A binder for this site on dTDP-4-dehydrorhamnose 3,5-epimerase, from the Patescibacteria group, faces a mostly polar surface where acidic and basic side chains sit side by side. A charge placed to attract one can easily repel its neighbor.

The target sequence is: MNDDFIKETEIEGVLIISRPVFSDDRGFFRETYRRGDLEEKTGKSFIPTQANHSRSEKGSLRGIHIAPWDKLVTAVSGKVQQVVVDLRKDSPTFGKYVSVDMGEENWVSVFIPAGCGNSFLVLSEQADYTYLATDYWEAGKEKSIIYNDPKIGISWELPNEELLLSDKDLENPTLEEYLKD

The starting design, a 67-residue minibinder, is: KRTIDDIDDMEDRQEGEQAAESAKTNPEIAAILARFENEEITWGKAWRELEALAKAQGLDLAELLSQ

In silico complex, binder last:
């Protein structure tokens, strides 16, 4: 019996964790990840130091944010379009992205290696998004790229007029500008 | 005139708080924040200017802000 709940994606090191969901009349239970399974798949330690939780309304778009640490992201309520962009400069998939609907109807978690861009768009009326990070957040350590960069070409699942971004995320650099440093 | 508390995103406010602390000992950071406070630039533009300041000094932004 194969019980490998971790699927690779087209982007090396970006993993989708699809563990069983057990439902009854009271709701459901699931494990979102097991450290040992994840470490076996990645070949490296996964030692979270910080956990974060956000609650956002439909149309909220955060990203694209590039951290120098690993992240494990999970939607625990609602549904988001989870997007990961390969921004590791020596990668054969540089500039490619993966899009996964995460939360309701697809209870998965996504492992995001350091150097990949993280972004999500809330598709439900509200979503609770949590993640583990392998280093403490510190102002200025993340980089950012504009969500609608034409070279990356992300197909967002809501119309542009329904998107809600912070002033800062609306003014993020393009990929071309980012590469100039 | 506006303040760091007027930044529209909670995570961006944490960035602003770090920049404000650093401005106490770095007049170039203070000058950028003053332009944001005087409504001459948005927070996004202020952040880009802080990145450019760090680059001009051979630093990443986290290094600039932790000095």
């Amino acid at each position: 019996m194969n019980d490998d709940f971790i699927k690779e994606t087209e982007i090396e090191g970006v993993l989708i964790i699809s563990r069983p969901v057990f439902s009854d009349d009271r709701g459901f239970f699931r494990e979102t990840y097991r450290r040992g399974d994840l470490e076996e798949k990645t070949g490296k330690s996964f030692i979270p130091t910080q956990a974060n939780h956000s609650r956002s309304e439909k149309g909220s778009l955060r990203g694209i944010h590039i951290a120098p640490w690993d992240k494990l992201v999970t939607a625990v309520s609602g549904k988001v379009q989870q997007v990961v962009v390969d921004l590791r400069k020596d990668s054969p998939t540089f500039g490619k992205y993966v899009s996964v609907d995460m939360g309701e109807e697809n209870w998965v978690s996504v492992f995001i290696p350091a150097g990949c861009g993280n972004s999500f768009l809330v598709l439900s009326e509200q979503a609770d998004y949590t993640y583990l990070a392998t280093d403490y957040w510190e102002a200025g350590k993340e980089k950012s790229i504009i969500y609608n960069d034409p070279k990356i070409g992300i197909s967002w699942e809501l119309p542009n007029e329904e998107l809600l971004l912070s002033d800062k995320d609306l003014e993020n650099p393009t990929l071309e500008e980012y590469l100039k440093d | 005139k506006r303040t760091i508390d007027d930044i529209d995103d909670m995570e961006d406010r944490q960035e602003g708080e770090q920049a404000a602390e650093s401005a106490k000992t770095n007049p170039e950071i203070a000058a950028i924040l003053a332009r944001f406070e005087n409504e001459e630039i948005t927070w996004g533009k202020a952040w880009r200017e802080l990145e450019a300041l760090a680059k001009a000094q051979g630093l990443d932004l986290a290094e600039l802000l932790s000095q």

All structures here are computed, and the effects on binding are estimates that no experiment has tested. Each mutant is made from the best design so far, and every swap is in the binder.

The first mutant, with E11T, R48F and A62K, is predicted to grip the target less tightly. Helix 3 gives up the arginine that hydrogen-bonds to target N172, while a long lysine in helix 4 may crowd target G140 and be repelled by K141. E11 only grazes target W137. The mutant cannot be placed reliably, so its own contacts are unknown.

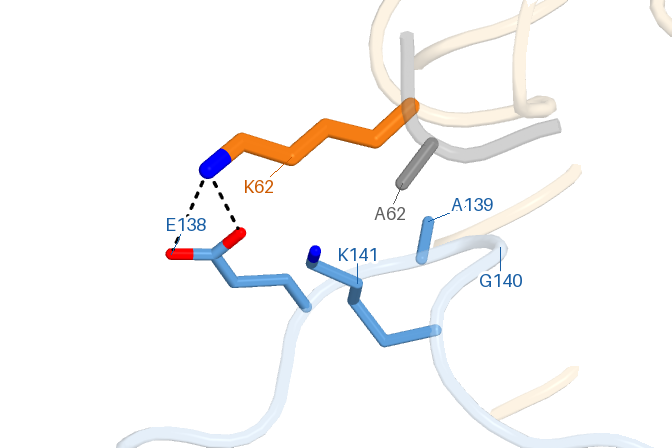
A62K beside target residues E138 to K141, with the old side chain gray, the new one orange and the target's residues blue. Each close-up shows one of several predicted models, with close polar atoms joined by dashes; the text follows the consensus of the predictions, so the two can differ.

Together, D6S, M10L, E15N and S66G are predicted to reduce affinity. Of the residues replaced, only E15 in helix 1 has steady contacts, resting against target W137 and forming a salt bridge with target K168. Neutral asparagine cannot supply that charge, making it the likeliest cause.

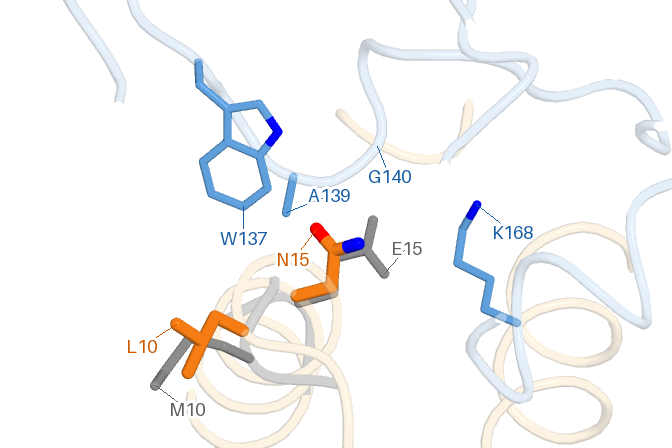
E15N and M10L, with target W137, A139, G140 and K168.

The computed result for D12S with E15Y is a loss. Both helix 1 carboxylates pair with target K168, and D12 also hydrogen-bonds to target S166. No dependable complex emerges, plausibly because the lysine loses its acidic partners.

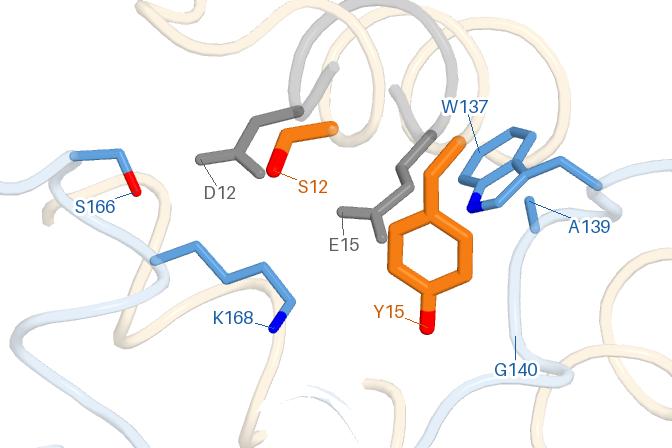
E15Y and D12S, with target W137, S166 and K168.

The form carrying D9E, D12A, G44E and A62S is expected to hold the target far less tightly. Lengthening loop residue D9 could disturb its salt bridge with target R62, and alanine at 12 cannot pair with target K168. G44E adds an acid near target E171, while A62S changes the surface meeting target G140 and K141. Their effects cannot be separated.

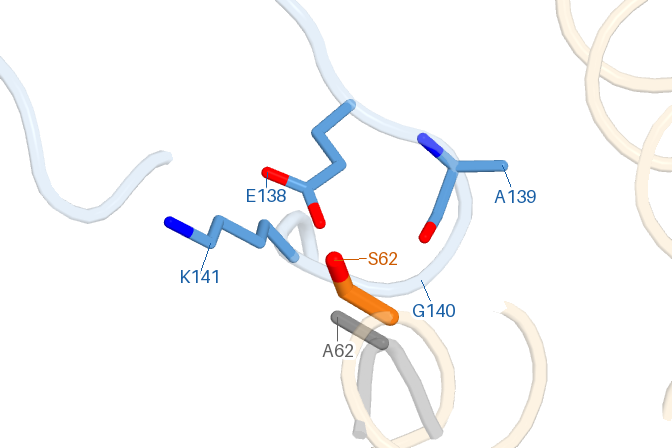
A62S laid onto the earlier design's pose, beside target E138 to K141.

Q18E with K45S is predicted to leave affinity about the same, so the starting design stays. Glutamate at 18 still lies against target A139, and position 45 hydrogen-bonds to target E171 through its backbone, which serine also provides. Elsewhere, K55 gains a hydrogen bond to the backbone of target K180, while D12 and R48 lose theirs to target S166 and N172.

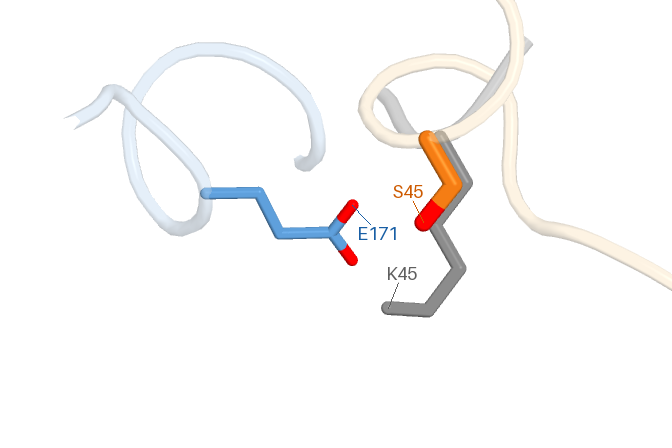
K45S beside target E171.

For T42N, R48Y and L61M, the prediction is a gain. R48 sits uncomfortably near the positive target K168. Tyrosine removes that repulsion, still hydrogen-bonds to target N172, and lays its ring along target E171 to P173. Loop position 42 trades a hydrogen bond with target E171 for contact with target D167, and M61 in helix 4 meets target G140 as leucine did. Tyrosine offers an attractive explanation, but no swap is tested alone. All three carry forward.

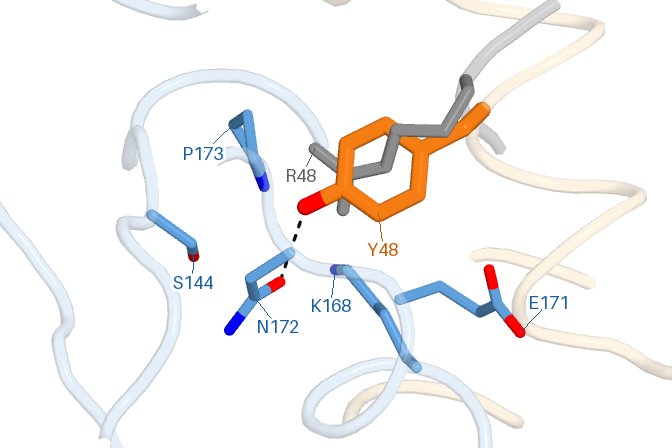
R48Y among target K168, E171, N172 and P173.

The N42V form is predicted to grip far more weakly. Asparagine lies against target D167, and threonine before it hydrogen-bonds to target E171. Valine is shaped much like threonine but has no hydroxyl, which suggests that these acidic neighbors need a polar side chain.

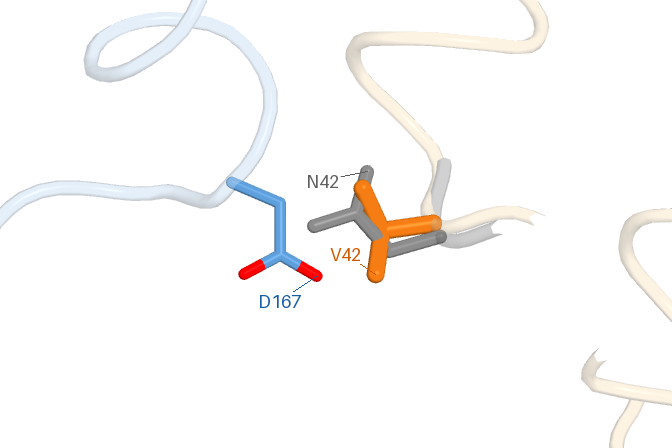
N42V beside target D167.

Compared with the best design so far, E15D, W47D and Y48R are predicted to lower affinity. Helix 3 loses the tryptophan that covers target G140 and K168, along with the neighboring tyrosine. Arginine may restore the earlier repulsion, and the shorter acid at 15 may struggle to reach target K168, though the mutant's placement is uncertain.

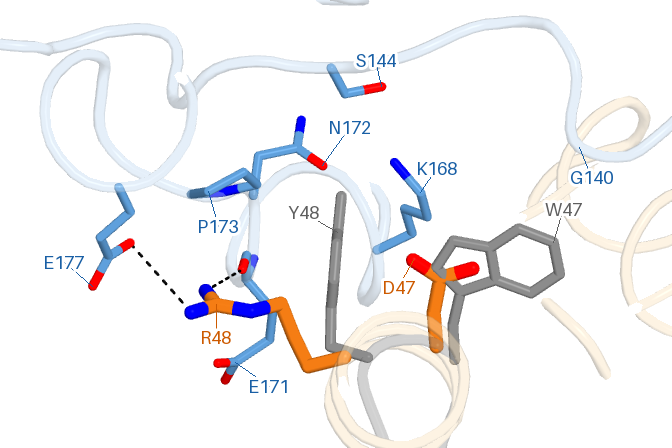
Y48R and W47D, with target G140, K168 and E171 to P173.

The modeled outcome for W43E with E51I is a large loss. Both sit in helix 3, where W43 only brushes target D167 and K168, and E51 scarcely reaches target K143. Such light contacts do not explain the drop, although the tryptophan may support the binder's own fold.

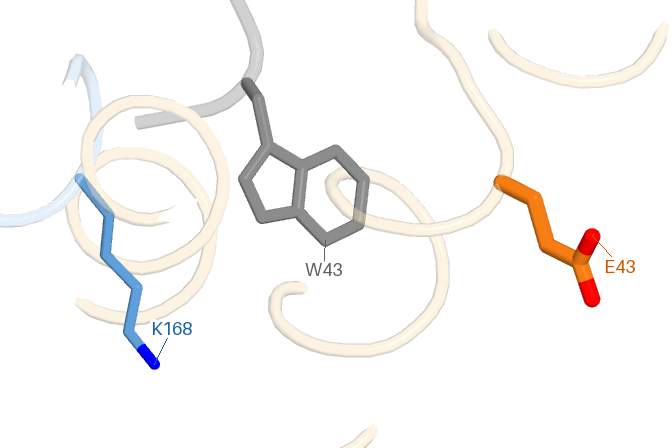
W43E laid onto the earlier design's pose, near target K168.

With K45A and K55E, the binder is expected to hold on less tightly. These helix 3 lysines form salt bridges with target E171 and D181, respectively. Alanine hardly reaches its partner, and E55 sets one negative charge against another. Since an earlier mutant tolerates serine at 45, the charge reversal may matter more.

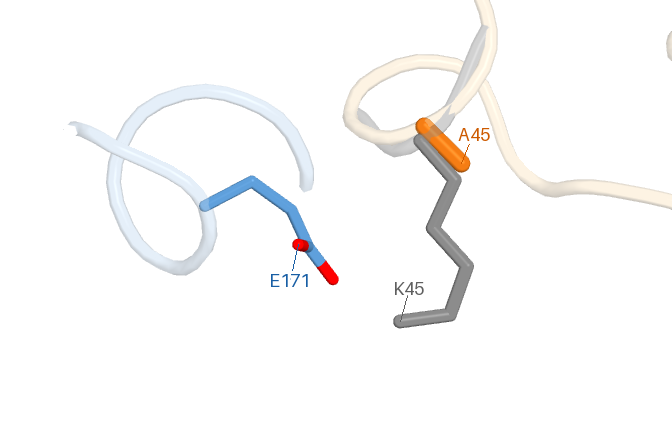
K45A beside target E171.

G44D alone is predicted to cut affinity sharply. This helix 3 glycine lies just within reach of target D167, K168 and E171. Aspartate probably adds bulk where there is little room, and negative charge where the target already has acids.

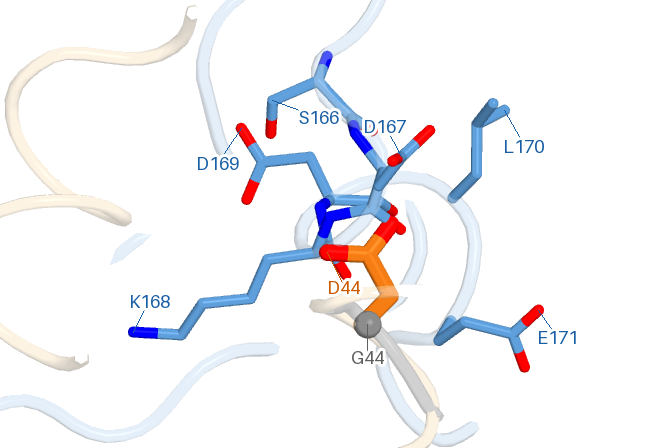
G44D laid onto the earlier design's pose, beside target S166 to E171.

The computed verdict on D60E is a gain. Aspartate in this binder loop has no lasting target contact, whereas glutamate forms a salt bridge with target K143. The charge is unchanged, so the extra methylene group probably supplies the reach. Q18 also regains contact with target A139, and the swap is kept.

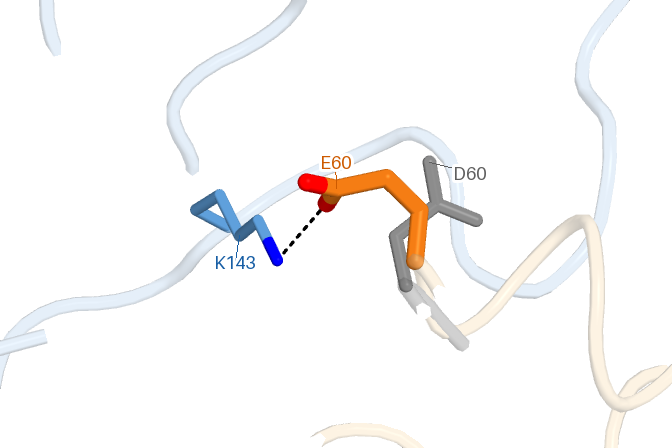
D60E beside target K143.

The mutant with D5L, M10F, A19V and A34E is predicted to grip more tightly, and becomes the best design so far. These positions, in the opening loop and helices 1 and 2, make no steady target contact before or after. D12 even loses its salt bridge with target K168, and A62 its contact with target K141. The interface therefore does not explain the gain, though larger hydrophobic side chains might steady the binder's fold.

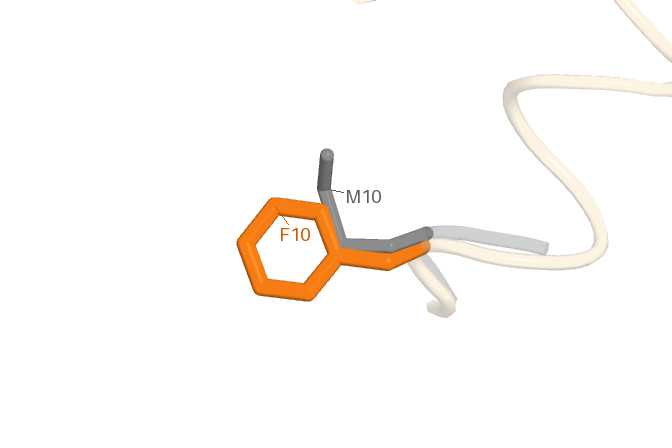
M10F, with no target residue close enough to draw.

D8S, W47T, Y48W and K55M are predicted to reduce affinity greatly. Loop residue D8 hydrogen-bonds to the backbone of target D167, despite their like charges, and serine may not reach. Threonine offers target G140 and K168 less surface than tryptophan, W48 may fit poorly against target E171 to P173, and methionine cannot form a salt bridge with target D181. Any of these could contribute.

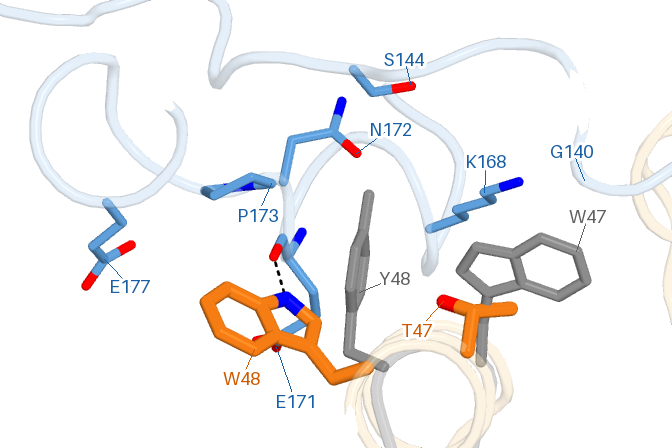
Y48W and W47T, with target G140, K168 and E171 to P173.

For R35K with E51D, the modeled result is a gain, and both swaps are kept. Neither position, in helices 2 and 3 respectively, holds a target contact before or after. However, D12 recovers its salt bridge with target K168, while A62 meets target K141 again and gains a backbone-to-backbone hydrogen bond with target G140. The benefit may come indirectly, from how the binder settles.

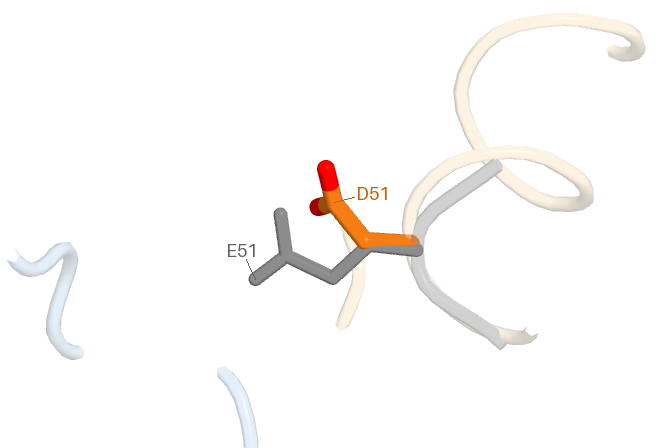
E51D, with no target residue near enough to show.

The form with E15T, K45R, K55R and E60R is predicted to bind far less tightly. The original residues form salt bridges with target K168, E171, D181 and K143, respectively. Arginine preserves the charge at 45 and 55, so suspicion falls on the acid removed at 15 and the charge reversed at 60, though no reliable structure confirms this.

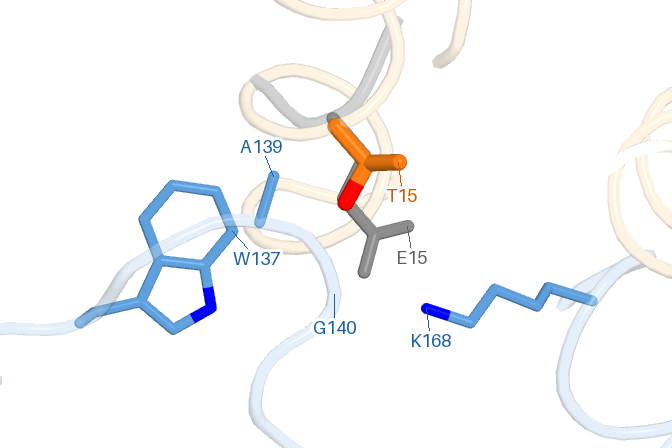
E15T laid onto the earlier design's pose, with target W137, A139, G140 and K168.

The best design overall carries D5L, M10F, A19V, A34E, R35K, T42N, R48Y, E51D, D60E and L61M. It is predicted to bind far better than the start, with a confidently modeled interface.

Its sequence is: KRTILDIDDFEDRQEGEQVAESAKTNPEIAAILEKFENEEINWGKAWYELDALAKAQGLEMAELLSQ

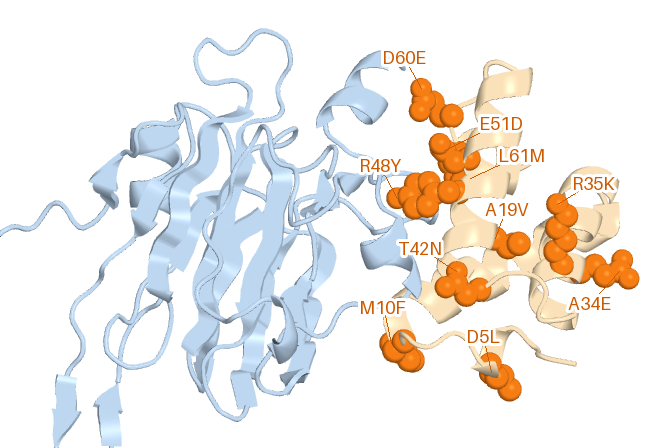
The final complex, with the target pale blue, the binder pale orange and the side chains that differ from the start as orange spheres.

The predictions favor a binder that answers each local charge. Acids at 9, 12 and 15 meet target R62 and K168, glutamate at 60 is long enough to reach target K143, and lysines at 45 and 55 face target E171 and D181. Aromatic rings supply broad contact, with W47 against target G140 and K168, and Y48 along target E171 to P173. In helix 4, the nonpolar M61, A62 and L65 cover the target loop from A139 to K141.

Single swaps give the clearest guidance, favoring a polar residue over valine at 42, glycine over aspartate at 44, and glutamate over aspartate at 60. Combined swaps suggest, less firmly, that a design should avoid stripping the acids around target K168, reversing paired charges, enlarging A62, or replacing W43 or W47 with smaller polar residues.